# Refining a minibinder against a Halobacillus YgjP-like protein

The starting design is a 63-residue minibinder modelled against a YgjP-like metallopeptidase domain-containing protein from Halobacillus.

Target sequence: MPLIEIEQHPVSYQIERLEDIQFVKLYLDDLNGIKISAPASKPWDAVEAFLLKKADWIWEKWTNIHPDLYGVNEGERLPYLGRKYKLISETGQVQEPEFTFSKGKFIFTYPEHFTEEQMVTELTKCRDVWYKKKAEEKFPSLSESSVFIEEDHLRLGEKKADEILLNWRLIKRSKKEISRHIEDLKEEKTY

Starting binder: MFEIEKKEFKGDDFIVTGYVKNPKTGRPRYIILMFEIDAENEETRQRDAKKALKIAKEILKKQ

Backbone model:
């Protein structure tokens, strides 16, 4: 599956070429992700160039639809399973930064020698690793189907045969909402 | 059932922002469509945008 880099993430997309269409169409779709349909006469490199030019637009639209998934308006509180919890950042006697959740609080502990820029960068990395691990732990319990996490797709999930792939960022939403997304994917009509 | 929230040009791209609402779940599924319009003049450009909008409605209706 081809990849495009959006906000420093590799994101998969679909391309199809059809004989009876007039327009290059770019889809940004909650359940199908990024898809391009192009006239069969259009060169592949021209279709891919069109997509690459739209990367910033794609990111803007996606984060406007799902601001909760990408940290928009997150302040001193971080979402987890539909609730928001305080984040405490502190220096400590650690060799590597740590990100933990305990007693209803997130705690980020980092070495004293970090610059502010290093602290922000490492917080983001550690937080996302923590979210991915929690998604791997929690998502399977929400369905009888096999559920796995999906990396770097601009969609909420995908149904494959007998498996469900979910955008790991959905761990930020309530279990009820996550379960609903799973059911929506099971009901998705294949083309 | 679908709704068109917005339609607009950005340069030569015609963009339709729509959603499909499942009445049982209540959650909208967003579908944004961008059509590359390669038109000679404004009259043809608007005619092509009308065609693109019609196509977008057909796509949304089928979802």
């Amino acid at each position: 599956m081809p990849l495009i880099e959006i906000e420093q993430h590799p994101v998969s997309y679909q391309i199809e070429r059809l004989e009876d269409i007039q327009f290059v169409k770019l889809y940004l779709d909650d359940l199908n992700g990024i898809k391009i349909s192009a006239p069969a006469s259009k060169p592949w490199d021209a279709v891919e160039a069109f997509l690459l030019k739209k990367a910033d637009w794609i990111w803007e639209k996606w984060t406007n639809i799902h601001p909760d998934l990408y940290g928009v308006n997150e302040g001193e509180r971080l979402p987890y399973l539909g609730r928001k919890y305080k984040l405490i950042s502190e220096t400590g006697q650690v060799q590597e930064p740590e990100f933990t959740f305990s007693k209803g609080k997130f705690i980020f502990t980092y070495p004293e020698h970090f610059t502010e820029e290093q602290m922000v960068t490492e917080l983001t990395k550690c937080r996302d690793v923590w979210y991915k691990k929690k998604a791997e732990e929690k998502f399977p319990s929400l369905s009888e189907s096999s559920v796995f996490i999906e990396e770097d797709h601009l969609r909420l999930g995908e149904k494959k045969a007998d498996e469900i792939l979910l955008n790991w960022r959905l761990i930020k939403r309530s279990k009820k909402e996550i379960s609903r997304h799973i059911e929506d994917l099971k009901e998705e009509k294949t083309y | 059932m679908f709704e068109i929230e917005k339609k607009e040009f950005k340069g030569d791209d015609f963009i339709v922002t729509g959603y499909v609402k499942n009445p049982k779940t209540g959650r909208p599924r967003y579908i944004i469509l961008m059509f590359e319009i390669d038109a000679e003049n404004e009259e043809t450009r608007q005619r092509d945008a009308k065609k693109a909008l019609k196509i977008a409605k057909e796509i949304l209706k089928k979802q």

The binder's third strand pairs with the target backbone at Val24, Leu26, Leu28 and Asp30. Binder Ile32 and Met34 reach toward target Trp57, while the binder's helix covers target Phe23 and Tyr27. All structures and binding effects here are predictions, not experimental findings.

Each mutant is built on and compared with the baseline, the best design up to that point.

## Mutant 1

Q: Binder Glu36, in strand 3, pairs with target Val24, forms a salt bridge with Lys42 and touches Phe50. What does E36G do?

A: Predicted binding is essentially unchanged, and the baseline stays. Glycine keeps only the backbone pairing, suggesting that the glutamate side chain adds little.

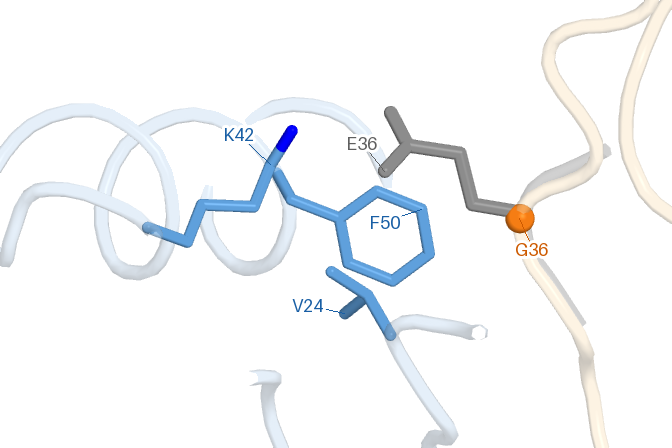
E36G, with the old side chain gray, the new residue orange, and target Val24, Lys42 and Phe50 blue. Dashes in these pictures mark polar contacts in a single prediction; a bond that most other predictions lack is treated as absent in the text.

## Mutant 2

Q: What about E8D/Y30V/I55T/I59F? In the binder's sheet, Glu8 bridges to target Lys61, and Tyr30 meets Asp30 and Ile65. In its helix, Ile55 and Ile59 touch target Phe23 and Tyr27, respectively.

A: Predicted binding is greatly reduced, and the set is dropped. Val30 and Phe59 keep their partners, but Asp8 loses the bridge and Thr55 leaves Phe23. Poorer hydrophobic cover may contribute, though no replacement is isolated.

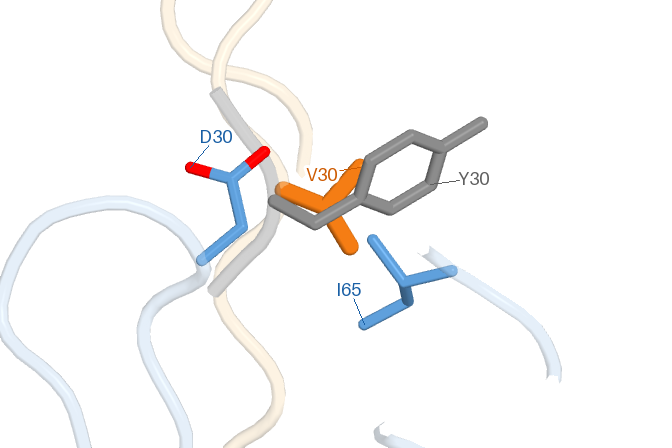
Y30V beside target Asp30 and Ile65.

## Mutant 3

Q: How does K6Q/E8Q/I31L/L33F fare? In binder strand 1, Lys6 has no stable partner and Glu8 bridges to target Lys61. In strand 3, Ile31 rests on target Asp29 and Leu33 on Tyr27.

A: It is computed to be strongly unfavorable and is discarded. Gln6 grazes Lys61, while Leu31 and Phe33 keep their partners. The position 8 bridge disappears, as does one from binder Arg29 to target Glu188, but these losses do not clearly explain so large a decline.

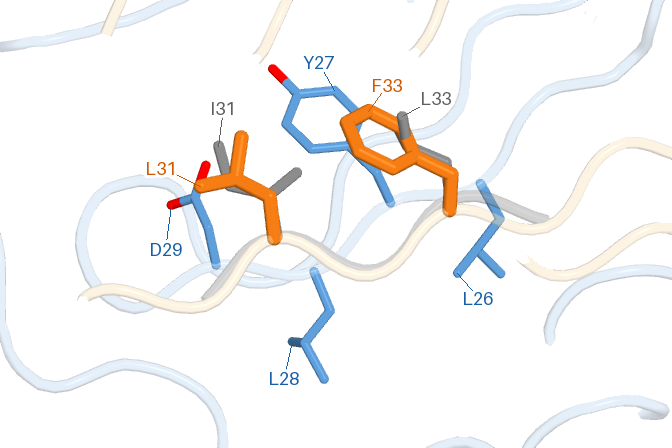
L33F and I31L along target Leu26, Tyr27, Leu28 and Asp29.

## Mutant 4

Q: In binder strand 3, Pro28 brushes target Asp30, and Phe35 lies against Phe23 and Lys25. Lys51, in the binder's helix, also meets Phe23. What follows from P28Y/F35Y/K51L?

A: Predicted binding is reduced, so the baseline holds. The new residues keep the same partners. Elsewhere, salt bridges rearrange and binder Tyr30 loses a hydrogen bond to Asp30, leaving no clear cause.

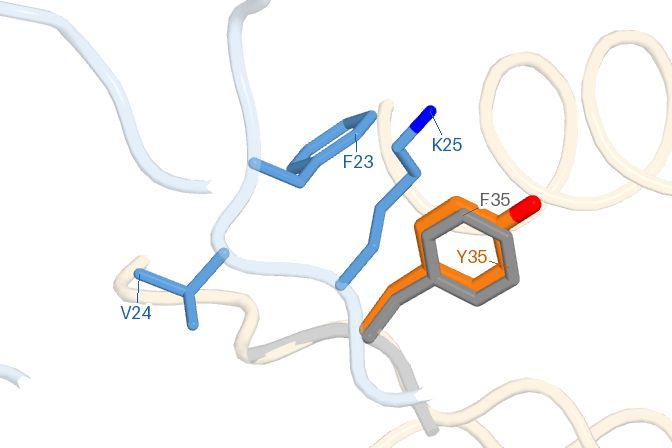
F35Y with target Phe23, Val24 and Lys25.

## Mutant 5

Q: What is the effect of E8A/R27K/I37L? Binder Glu8 bridges to target Lys61, Arg27 in strand 3 touches target His181 near the positive Arg173, and loop residue Ile37 meets target Phe23.

A: Predicted binding is about unchanged, and nothing is kept. Lys27 loses His181 but stays near Arg173, and Leu37 retains Phe23. Ala8 gives up its salt bridge, which therefore seems dispensable.

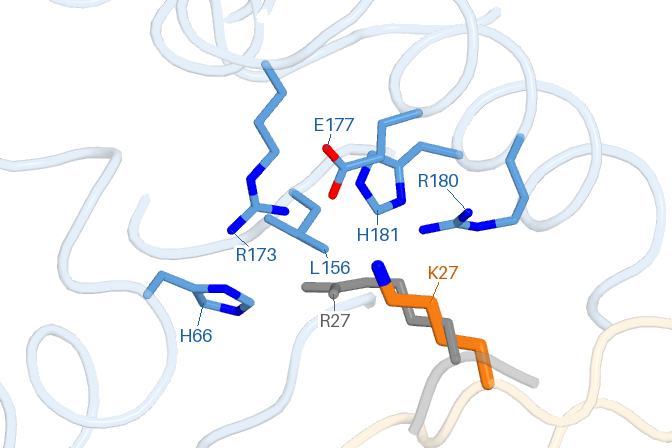
R27K among target residues including Arg173 and His181.

## Mutant 6

Q: Binder Met34 pairs with target Leu26 and nestles among Phe50, Lys54 and Trp57. Binder Pro28 skims target Asp30, while Lys51 and Ile55 cover Phe23. How does P28G/M34V/K51R/I55L compare?

A: The combination is computed to be unfavorable and is set aside. Arg51 gains a hydrogen bond to target Gln22, but Gly28 and Leu55 make no lasting contact, and Val34 misses Phe50 and Lys54. Valine may be too short here, although the other replacements could share the blame.

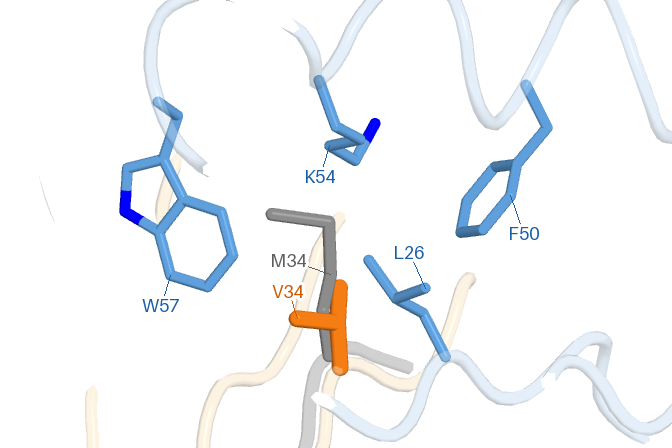
M34V facing target Leu26, Phe50, Lys54 and Trp57.

## Mutant 7

Q: Binder Lys6, in strand 1, has no persistent target contact. Does K6P matter?

A: It is computed to be roughly neutral and is not adopted. Proline also stays clear of the target, which probably explains the indifference.

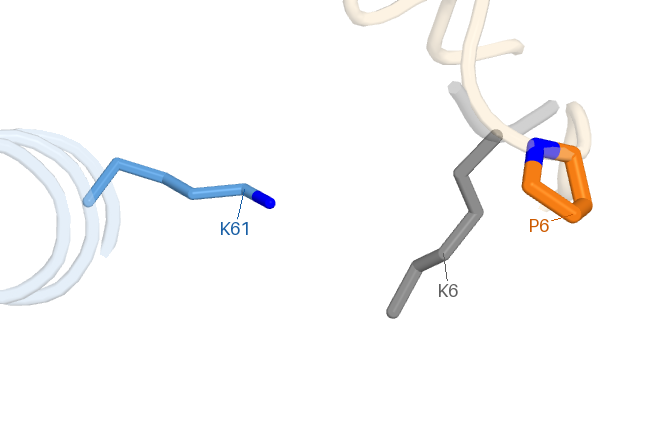
K6P shown with target Lys61.

## Mutant 8

Q: Binder Tyr30 makes backbone hydrogen bonds with target Asp30 and leans on Ile65. What happens with Y30E?

A: Predicted binding is effectively unchanged, leaving the baseline in place. Glu30 loses those bonds and only grazes target Leu28, Asp29 and Ile65. New contacts elsewhere with target Lys25 and Tyr27 may compensate.

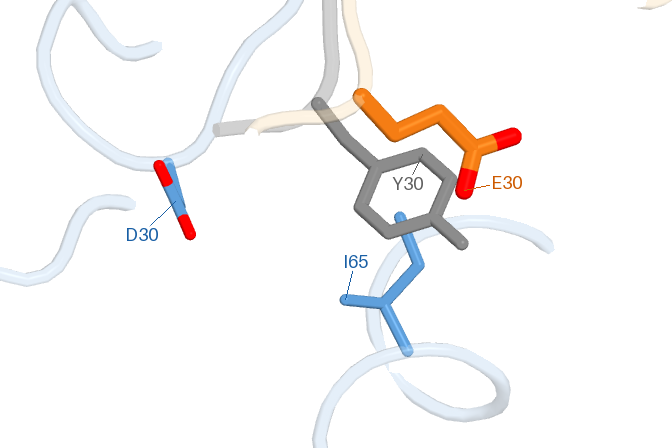
Y30E near target Asp30 and Ile65.

## Mutant 9

Q: What does R27Y/Y30K/M34L do to strand 3? Binder Arg27 touches target His181 near Arg173, Tyr30 meets Asp30 and Ile65, and Met34 sits among Leu26, Phe50, Lys54 and Trp57.

A: Predicted binding is improved, making this the baseline. Binder Tyr27 hydrogen-bonds to target Asp30 and lies against Leu156, His181 and Asp184, while binder Thr25 gains a hydrogen bond to Asp184. Lys30 and Leu34 preserve most earlier contacts. Exchanging a repelled charge for a well-seated ring plausibly helps, though R27Y is not tested alone.

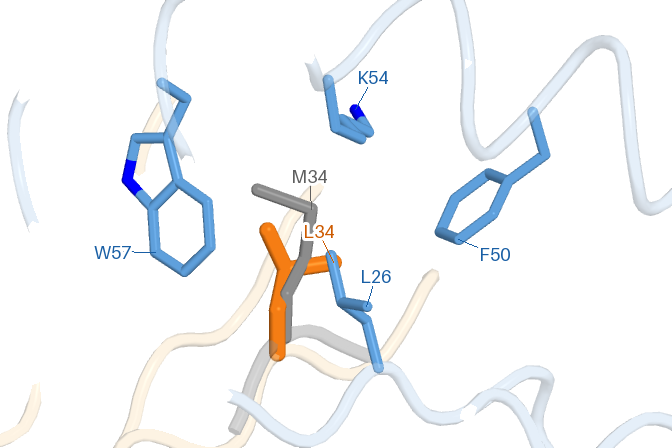
M34L amid target Leu26, Phe50, Lys54 and Trp57.

## Mutant 10

Q: How does Y27K/I32E/E36R/A52E turn out? Binder Tyr27 occupies the patch around target His181, and Ile32 contacts Leu28, Trp57 and Lys61. Binder Glu36 meets target Val24 and Phe50, and helix residue Ala52 touches Phe23.

A: Predicted binding is sharply reduced, and the mutant is dropped. Glu52 bridges to target Lys25, but Lys27 disengages, Glu32 loses side-chain contact with Leu28, and Arg36 leaves its backbone partner and approaches the positive Lys54. Losing the ring and putting charge on a hydrophobic surface are both likely costs.

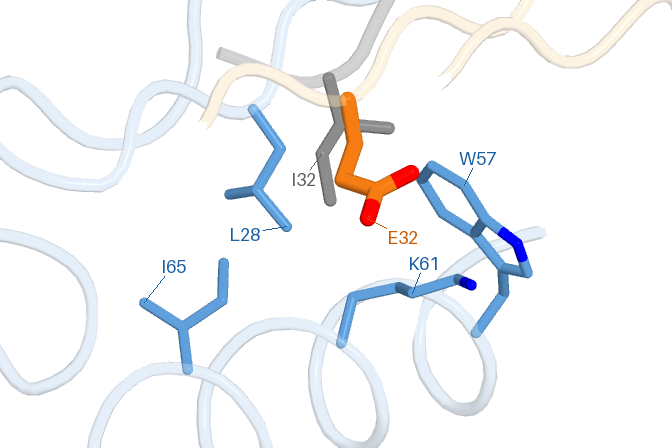
I32E with target Leu28, Trp57, Lys61 and Ile65.

## Mutant 11

Q: Binder Asn22, in strand 2, hydrogen-bonds to target Asp184. In strand 3, Arg29 bridges to target Asp29 and touches Leu31, while Ile32 and Leu34 flank target Trp57. What comes of N22D/R29K/I32K/L34M?

A: It is computed to be highly unfavorable, and the baseline stands. The binder cannot be placed reliably, so its contacts are unknown. Chemistry suggests that Lys32 would suit its hydrophobic site poorly and that Asp22 could repel Asp184.

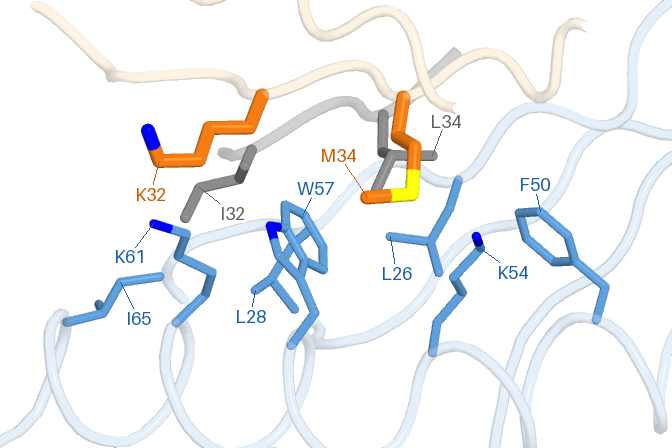
L34M and I32K with target residues including Leu26, Leu28 and Trp57.

## Mutant 12

Q: Binder Thr17, in strand 2, has no regular partner on the target. What does T17Y bring?

A: The replacement is computed to be favorable and joins the baseline. Tyr17 reaches target Lys61, so the gain probably comes from the larger ring extending the interface.

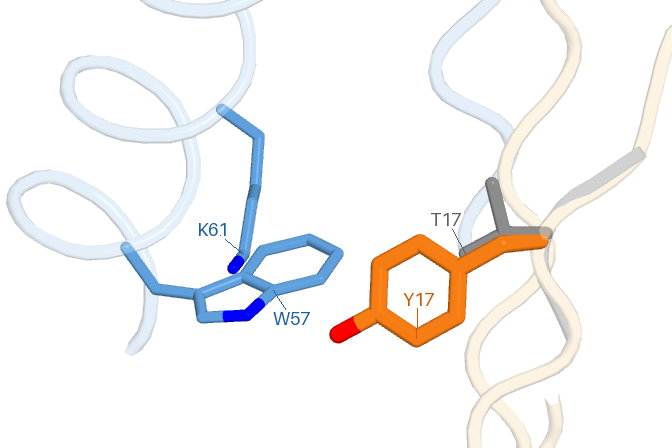
T17Y beside target Trp57 and Lys61.

## Mutant 13

Q: What about K10E/L33I/E36N/K51I? Binder Lys10, in strand 1, rests on target Trp57, Leu33 on Tyr27 and Lys51 on Phe23. Binder Glu36 engages target Val24, Lys42 and Phe50.

A: Predicted binding is improved, and all four replacements carry forward. Glu10 hydrogen-bonds to Trp57 and bridges to target Lys61, Ile33 and Ile51 keep their aromatic partners, and Asn36 sheds only the Lys42 bridge. Binder Tyr17 adds a hydrogen bond to Lys61, and Ile32 regains target Ile65. The benefit may be shared among these changes.

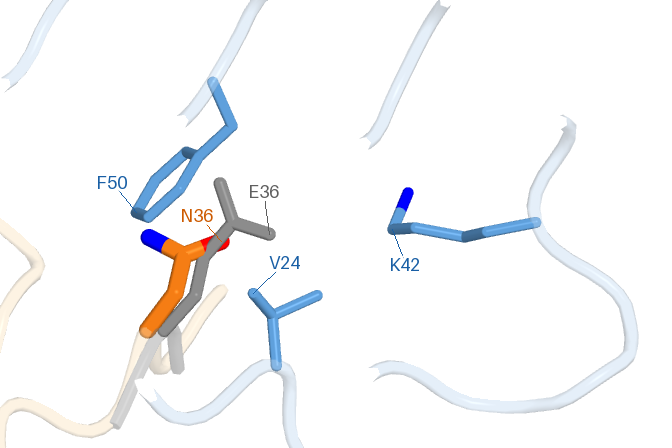
E36N next to target Val24, Lys42 and Phe50.

## Mutant 14

Q: With binder Glu10 bonded to target Trp57 and Lys61, what does E10H do?

A: Predicted binding is nearly unchanged, so Glu10 stays. His10 makes no stable contact, while binder Lys62 gains a hydrogen bond to target Thr190. The glutamate's contacts thus appear nonessential.

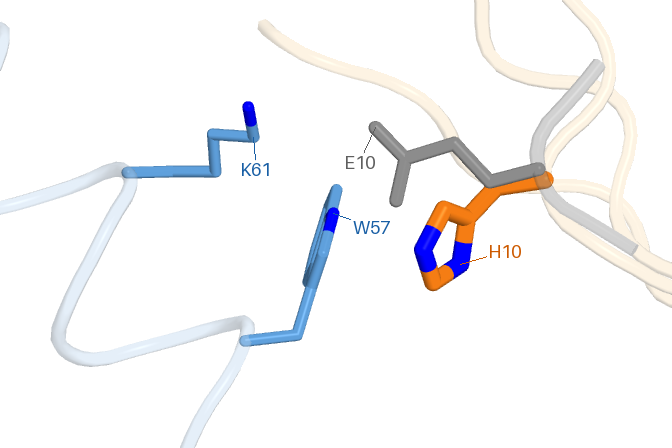
E10H with target Trp57 and Lys61.

## Mutant 15

Q: Binder Asp13, in strand 2, bridges to target Lys54, and Leu34 lies among Leu26, Phe50, Lys54 and Trp57. Asp48, in the binder's helix, hydrogen-bonds to target Gln22 and touches Phe23. How does D13S/L34K/D48S fare?

A: Predicted binding is reduced, and none is retained. The serines lose the bridge and the hydrogen bond, while Lys34 leaves Phe50 and puts positive charge beside Lys54. A poorer charge match around Lys54 is a plausible cause.

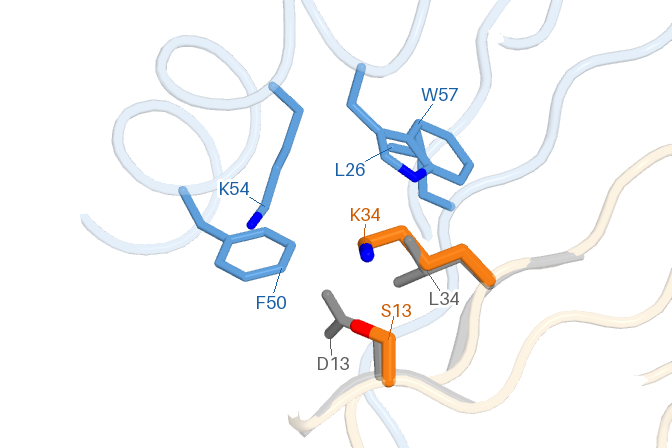
L34K and D13S around target Leu26, Phe50, Lys54 and Trp57.

## Mutant 16

Q: What results from E10P/N22K/I33A? Binder Glu10 engages target Trp57 and Lys61, Asn22 hydrogen-bonds to Asp184, and Ile33 covers target Tyr27.

A: The set is computed to be very unfavorable and is rejected. Pro10 loses contact, Lys22 merely brushes target Asp30, and Ala33 pairs with the Leu26 backbone but leaves target Tyr27. The binder's own Tyr27 loses target Arg180 and Asp184. Thinner packing and a disturbed Asp184 patch may both contribute.

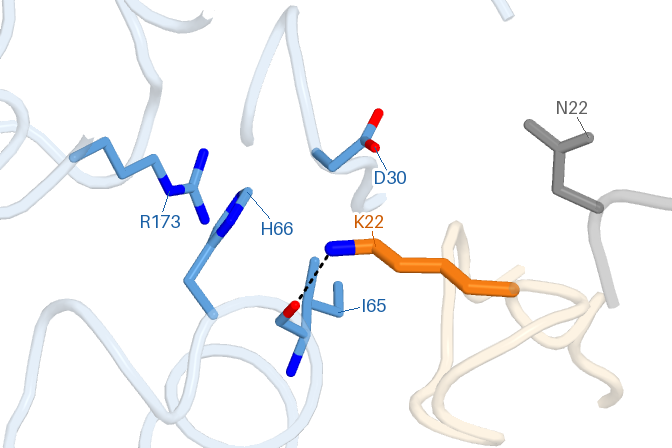
N22K, with the old binder laid onto the new pose, near target Asp30, Ile65, His66 and Arg173.

## The final design

Mutant 13 is the overall best, with predicted binding greatly improved over the start. It carries K10E/T17Y/R27Y/Y30K/L33I/M34L/E36N/K51I.

Final binder: MFEIEKKEFEGDDFIVYGYVKNPKTGYPRKIIILFNIDAENEETRQRDAKIALKIAKEILKKQ

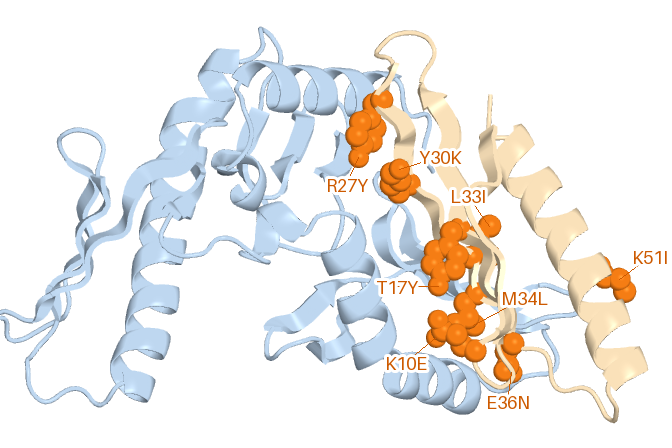
The final complex, with the target pale blue, the binder pale orange and side chains that differ from the start as orange spheres.

## What this target wants

The predictions favor a binder strand paired with target Val24 through Asp30, carrying hydrophobic side chains toward target Trp57: isoleucine at binder position 32, and leucine or methionine at 34. Nonpolar residues at binder positions 33, 35, 37, 51, 55 and 59 cover target Phe23 and Tyr27.

Tyrosine at binder position 17, against target Lys61, is the only individually isolated gain. The favored design also has tyrosine at 27 near target His181, Asn22 and Thr25 bonding to target Asp184, and Asp13 facing target Lys54. Binder positions 6, 10, 30 and 36 each tolerate a very different residue.

The predictions argue against charge at binder positions 32 and 34, shorter side chains at 33 and 34, and replacing Asn22 or Ile55, although each of these warnings rests on mutants with several replacements.